Biochemist: How does a binder grip a helical surface where exposed hydrophobic side chains lie among acids and bases? That is the problem on Csm2, a CRISPR system Cms protein from Thermosyntropha.

The target: MAQTAAKSQDLIERARSIVEDMKGNDGKLAITTSQIRKFLAGVNRLENKYRIFKNDYISQHGRKPDKLPAEMEQEIRFLEVKLIYQVGRENNNYKKEKLKQFYNHLAPDIKNIGNNPEKFEEFCRLMEAITAFHKYEGGGE

The starting minibinder: SSNEELERFLAEQLAEALVMLIDLVMDALNGDGIDEEEFMELFRILMNKIEFLIERIEERREEAEEEEEEQ

Structural biologist: It must cover the greasy parts without stranding charges. All structures and effects here are computed, not measured. The start, our first template, has no reliable docking pose.

Biochemist: Does the binder mutant Leu42His hold the target more tightly?

Structural biologist: Seemingly not; its predicted grip loosens. Neither version of this second-helix position gives a trustworthy pose, so the comparison is uncertain.

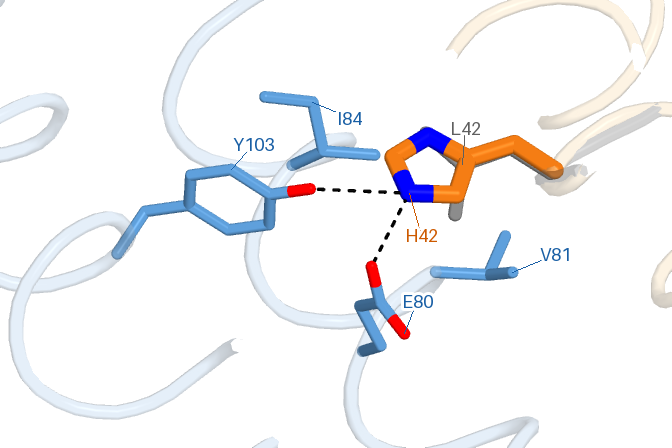
Leu42His, superposed near target Val81 and Ile84, with the old side chain gray, the new orange and the target blue. Only one of the repeated predictions is pictured each time, with dashes for its possible hydrogen bonds; the description keeps to bonds found in a majority of the models.

Biochemist: Does Glu16Arg/Arg56Ile bind more tightly than the template?

Structural biologist: No, predicted binding is weaker. One swap reverses a first-helix charge and the other removes a second-helix charge, but no dependable pose explains the result.

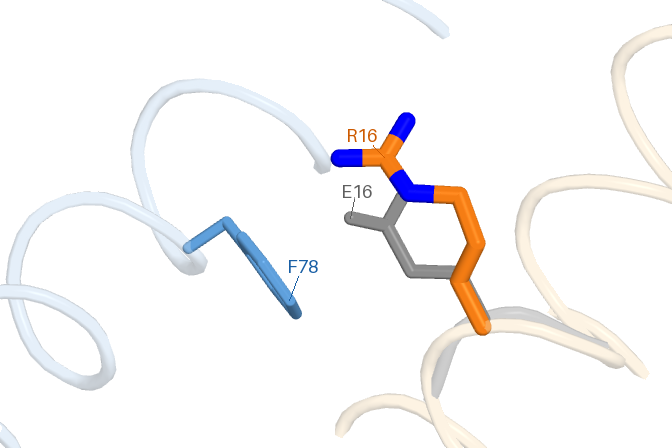
Glu16Arg, superposed near target Phe78.

Biochemist: Will Phe9Tyr/Leu24Ser/Lys49Ile/Arg56Asn let the binder engage more strongly?

Structural biologist: No, less strongly in the prediction. Placement remains uncertain, so no contacts can be blamed.

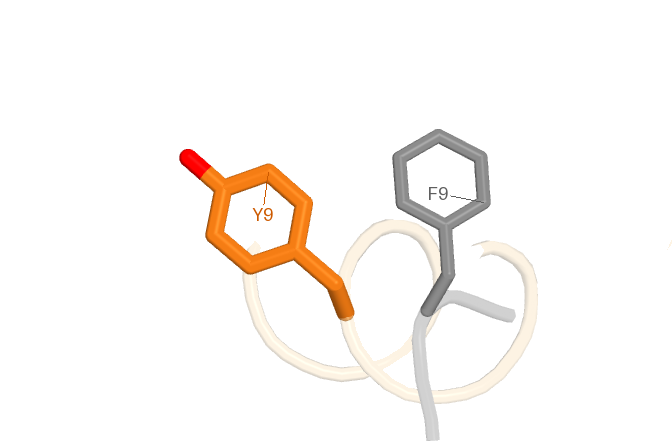
Phe9Tyr, superposed, with no target residue close enough to draw.

Biochemist: Does Ile34Leu/Ile45Ala/Leu46Phe/Lys49Gln hold on more tightly?

Structural biologist: Seemingly yes, and a credible modelled pose appears. The binder's loop residue Leu34 touches target Gly88. On the second helix, Ala45 meets target Val81, Phe46 lies against target Phe78 and Tyr85, and Gln49 hydrogen-bonds to target Gln74 and Glu75 while resting on Phe78. Aromatic packing beside an amide plausibly suits this mixed surface, though no swap earns individual credit. This becomes the template.

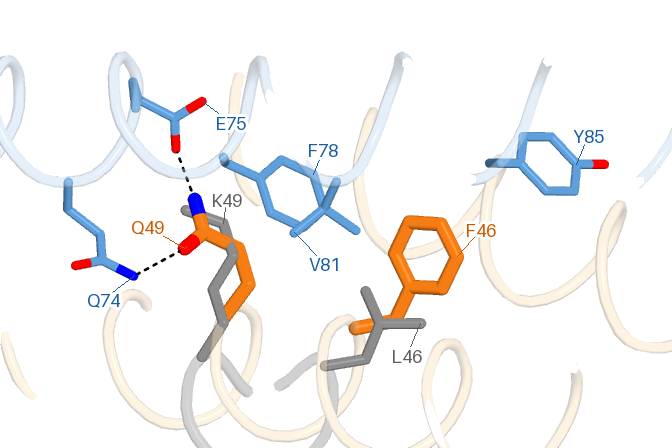
Lys49Gln and Leu46Phe with target Gln74, Glu75, Phe78, Val81 and Tyr85.

Biochemist: Does Ser2Pro bind more tightly than that?

Structural biologist: No, computed binding is weaker and the pose becomes unreliable. Binder Ser2 has no persistent target contact, so the interface offers no explanation.

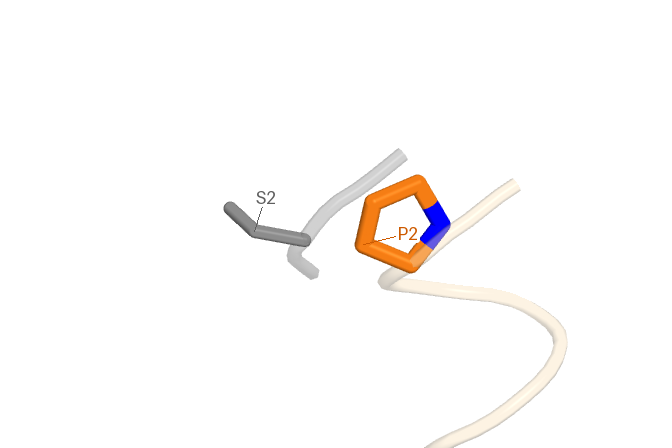
Ser2Pro, with no target residue close enough to draw.

Biochemist: Will Arg8Glu strengthen engagement?

Structural biologist: Yes, according to the prediction. In the first helix, Arg8 has no lasting contact, whereas Glu8 grazes target Lys49. An acid probably suits that positive neighbor better. The template takes this swap.

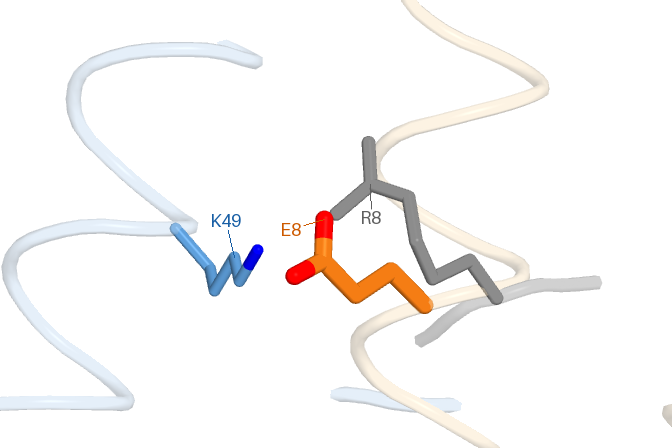
Arg8Glu near target Lys49.

Biochemist: Does Gln13Lys tighten the hold?

Structural biologist: Seemingly not; the modelled grip loosens. First-helix Gln13 hydrogen-bonds to target Glu75. Lysine keeps the packing there but loses the bond and approaches target Lys82, which may repel it. The salt bridge to target Arg45 passes from binder Glu16 to Glu12, leaving Glu16 near the like-charged Glu75. Binder Glu5 also loses its bridge to target Lys49, and binder Gly33 its backbone hydrogen bond to target Asn91.

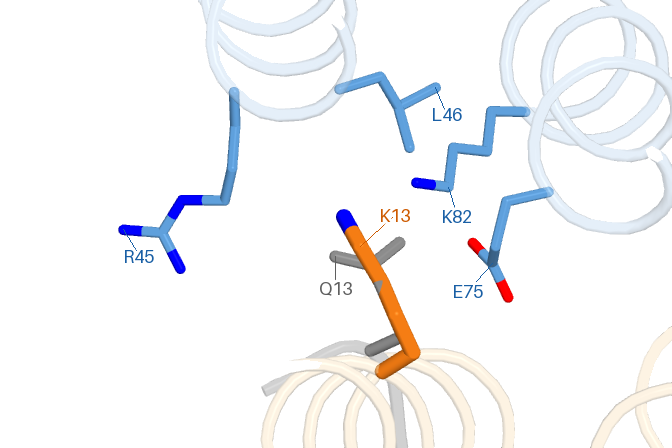
Gln13Lys with target Arg45, Leu46, Glu75 and Lys82.

Biochemist: Does Leu24Lys/Leu34Val/Ala45Asp/Phe52Tyr bind more tightly than the template?

Structural biologist: No, predicted binding is far weaker, with no credible pose. In the template, binder Leu24 rests on target Tyr85, Leu34 on Gly88, Ala45 on Val81, and Phe52 on Glu71 and Gln74. Putting charges at two nonpolar contacts may be costly, but the swaps cannot be separated.

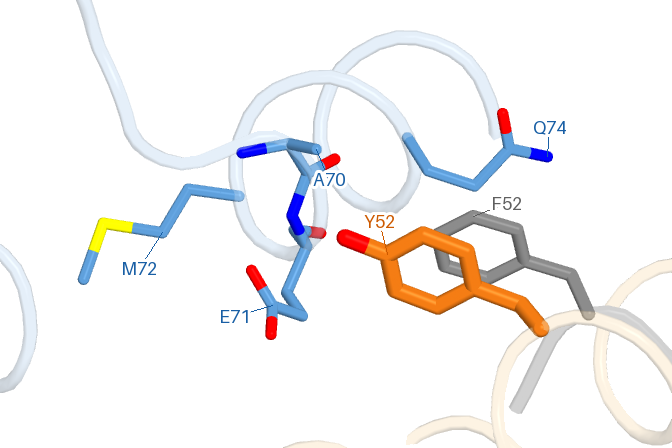
Phe52Tyr, superposed near target Ala70, Glu71, Met72 and Gln74.

Biochemist: Will Leu42His strengthen engagement on this template?

Structural biologist: No, the model engages less strongly. Binder Leu42 lies against target Ile84 and Tyr85, while histidine keeps only Tyr85. Binder Met20 gains target Phe78, but the Gly33 hydrogen bond goes. A polar ring probably suits this greasy patch less well.

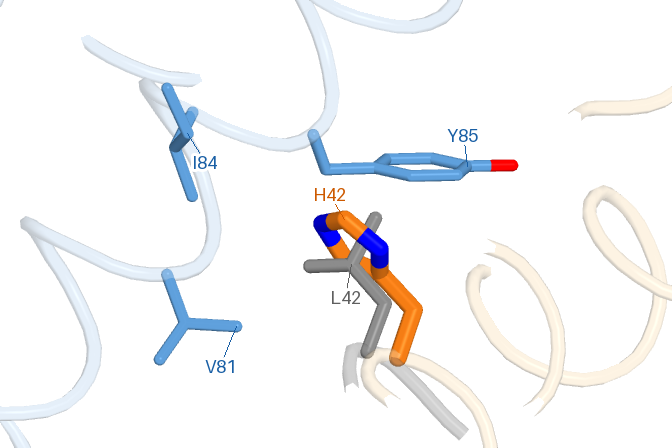
Leu42His with target Val81, Ile84 and Tyr85.

Biochemist: Does Gln13Lys/Met47Thr hold on more tightly?

Structural biologist: Seemingly yes, in the prediction. Binder Lys13 again loses the hydrogen bond to target Glu75 and sits near Lys82, and Glu12 takes over the bridge to target Arg45. Binder Met20 shifts from target Tyr85 to Phe78. Since Gln13Lys alone does worse, second-helix Met47Thr appears to make the difference, yet neither methionine nor threonine steadily touches the target, so the contacts leave the gain unexplained. Both swaps enter the template.

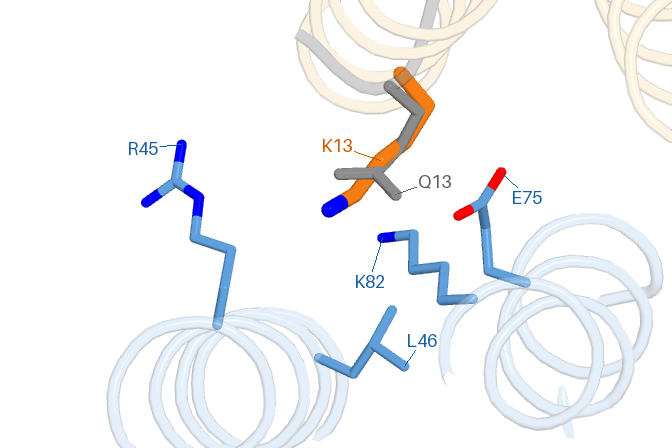
Gln13Lys with target Arg45, Leu46, Glu75 and Lys82.

Biochemist: Does Asp27Trp bind more tightly than the template?

Structural biologist: Yes, it is predicted to. First-helix Asp27 hydrogen-bonds to target Tyr85 and forms a salt bridge with Arg89; tryptophan instead spreads over Tyr85, Gly88 and Arg89. Binder Asp23 picks up a hydrogen bond to Tyr85, Met20 returns to that ring, and Leu6 reaches target Glu71. The broad indole and these additions apparently outweigh the losses, which include binder Gly33 and Leu34's loop contacts and binder Arg60's bridge to Glu71. Trp27 joins the template.

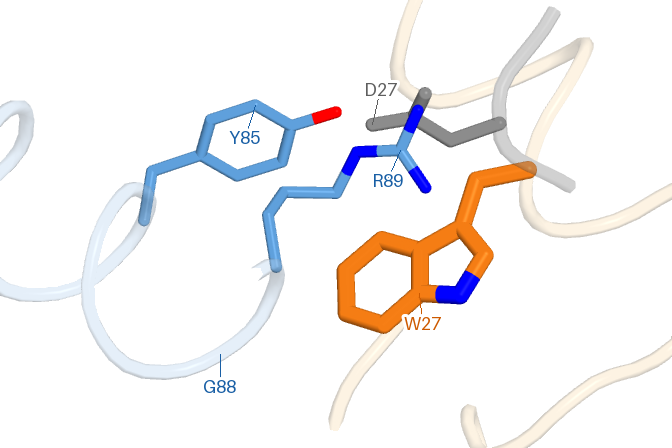
Asp27Trp with target Tyr85, Gly88 and Arg89.

Biochemist: Will Phe52Tyr alone strengthen engagement?

Structural biologist: No, computed engagement weakens. Second-helix Phe52 contacts target Ala70, Glu71 and Gln74, but tyrosine retains only Gln74. The added hydroxyl may keep the ring from settling.

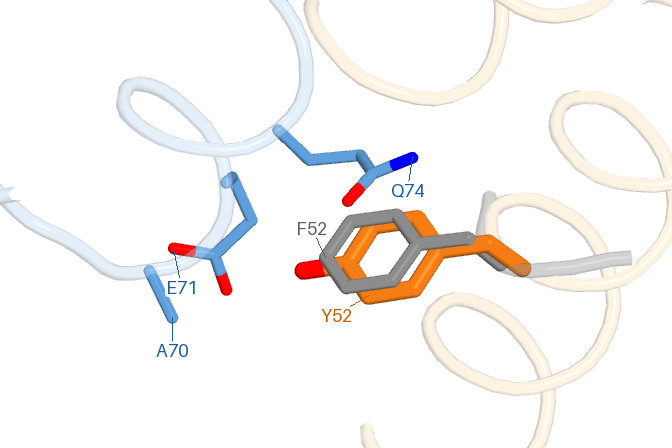
Phe52Tyr with target Ala70, Glu71 and Gln74.

Biochemist: Does Leu6Met/Phe52Tyr tighten the hold?

Structural biologist: Seemingly not; the predicted grip loosens greatly, leaving no dependable pose. Binder Leu6 and Phe52 both lean on target Glu71. The drop exceeds that of tyrosine alone, suggesting that a flexible methionine further unsettles this end.

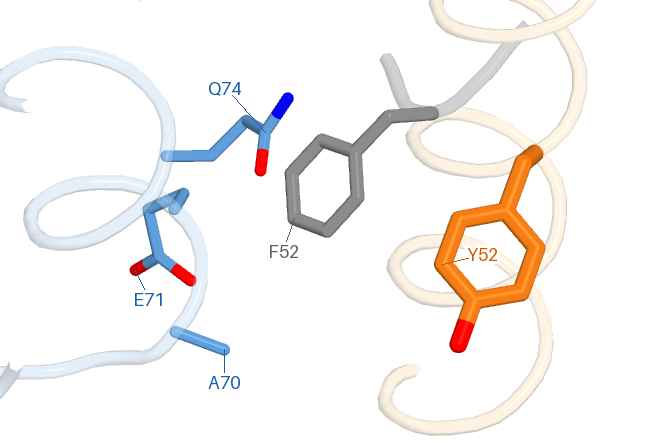
Phe52Tyr, superposed near target Ala70, Glu71 and Gln74.

Biochemist: With Trp27 present, does Leu42His bind more tightly?

Structural biologist: No, modelled binding is much weaker and placement becomes uncertain. Binder Leu42 now touches only target Tyr85, yet its nonpolar character still seems to matter.

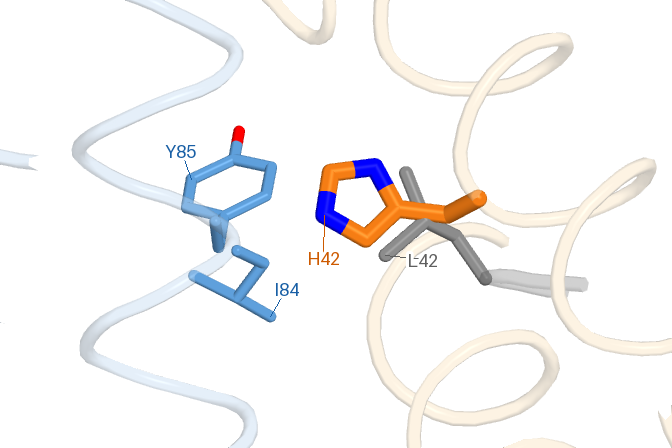
Leu42His near target Ile84 and Tyr85.

Biochemist: Will Leu24Val let the binder engage more strongly?

Structural biologist: No, far less strongly by prediction, without a trustworthy pose. First-helix Leu24 presses on target Tyr85 and hydrogen-bonds to it through the backbone. Valine is shorter and less comfortable in a helix, which could disturb both contacts.

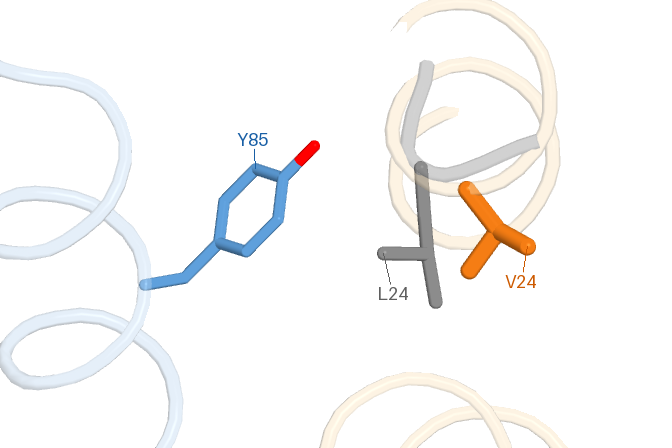
Leu24Val, superposed near target Tyr85.

Biochemist: Does Glu12Gln/Leu42Asn/Phe46Trp/Gln49Phe hold on more tightly?

Structural biologist: Seemingly not; the computed grip loosens sharply and no reliable pose remains. The binder gives up Glu12's charge opposite target Arg45 and Gln49's amide opposite target Gln74 and Glu75. Position 42 turns polar, and a larger ring replaces Phe46 against target Phe78, Val81 and Tyr85. Any of these could contribute.

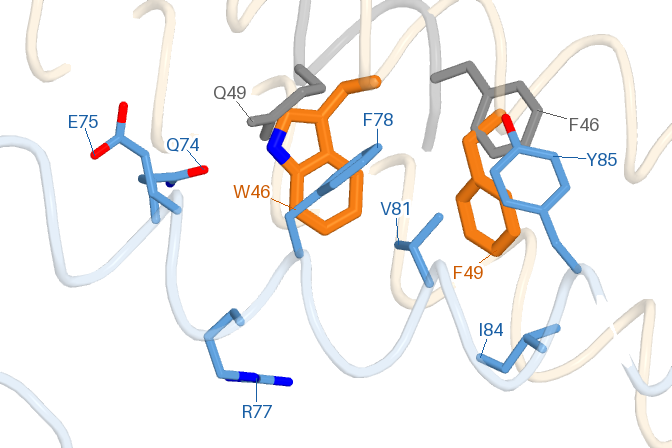
Phe46Trp and Gln49Phe near target Gln74, Glu75, Phe78, Val81 and Tyr85.

Biochemist: Does Glu41Trp bind more tightly than the template?

Structural biologist: No, predicted binding is essentially unchanged. Second-helix Glu41 has no lasting contact, and tryptophan reaches target Val81 and Ile84. Why that extra packing brings no gain is unclear. The template keeps glutamate.

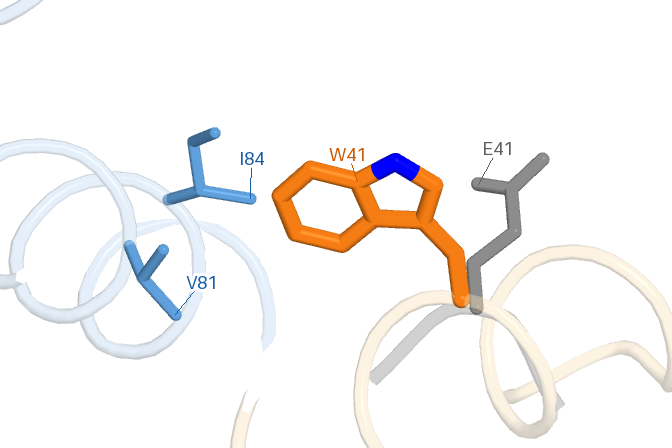
Glu41Trp with target Val81 and Ile84.

Biochemist: Will Asn3Thr strengthen engagement?

Structural biologist: No, it is expected to engage about as strongly. Neither side chain, near the start of the first helix, steadily touches the target. Asparagine stays.

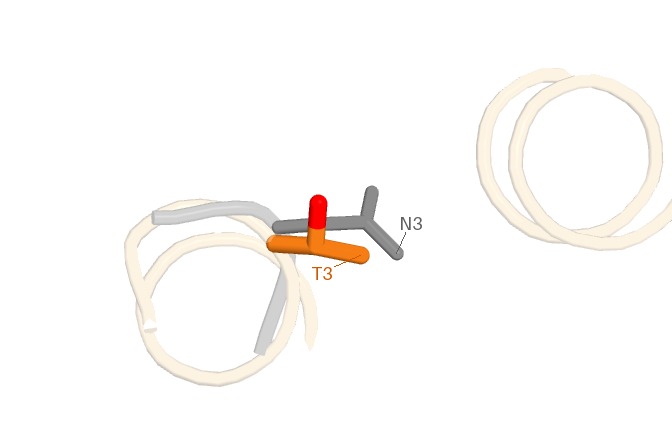
Asn3Thr, with no target residue close enough to draw.

Biochemist: Which design comes out best overall?

Structural biologist: The template carrying Arg8Glu/Gln13Lys/Asp27Trp/Ile34Leu/Ile45Ala/Leu46Phe/Met47Thr/Lys49Gln. It is predicted to bind far better than the start, with a confidently modelled interface.

Its sequence: SSNEELEEFLAEKLAEALVMLIDLVMWALNGDGLDEEEFMELFRAFTNQIEFLIERIEERREEAEEEEEEQ

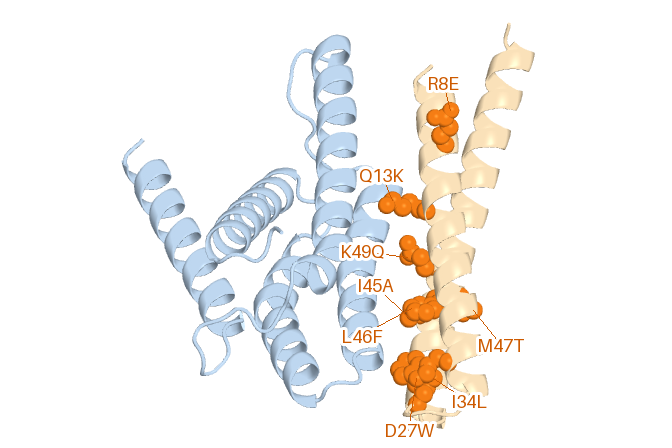
The final complex, with the target pale blue, the binder pale orange and side chains differing from the start as orange spheres.

Biochemist: So what does this target want?

Structural biologist: The predictions favor nonpolar cover for target Phe78, Val81 and Tyr85, supplied by binder Met20, Leu24, Leu42, Ala45 and Phe46, with a broad aromatic at 27 extending to target Gly88 and Arg89. At the other end, binder Leu6, Phe9, Leu10 and Phe52 gather around target Glu71.

The modelled polar partners are an amide at binder 49 for target Gln74 and Glu75, acids at binder 12, 16 and 23 for target Arg45, Lys82 and Arg89 respectively, and binder Arg56 for target Glu71. Most of these assignments rest on contacts or combined swaps. Single swaps support tryptophan at binder 27 and an acid at 8, and argue against proline at 2, valine at 24, histidine at 42, tyrosine at 52, and lysine at 13 without the accompanying Thr47.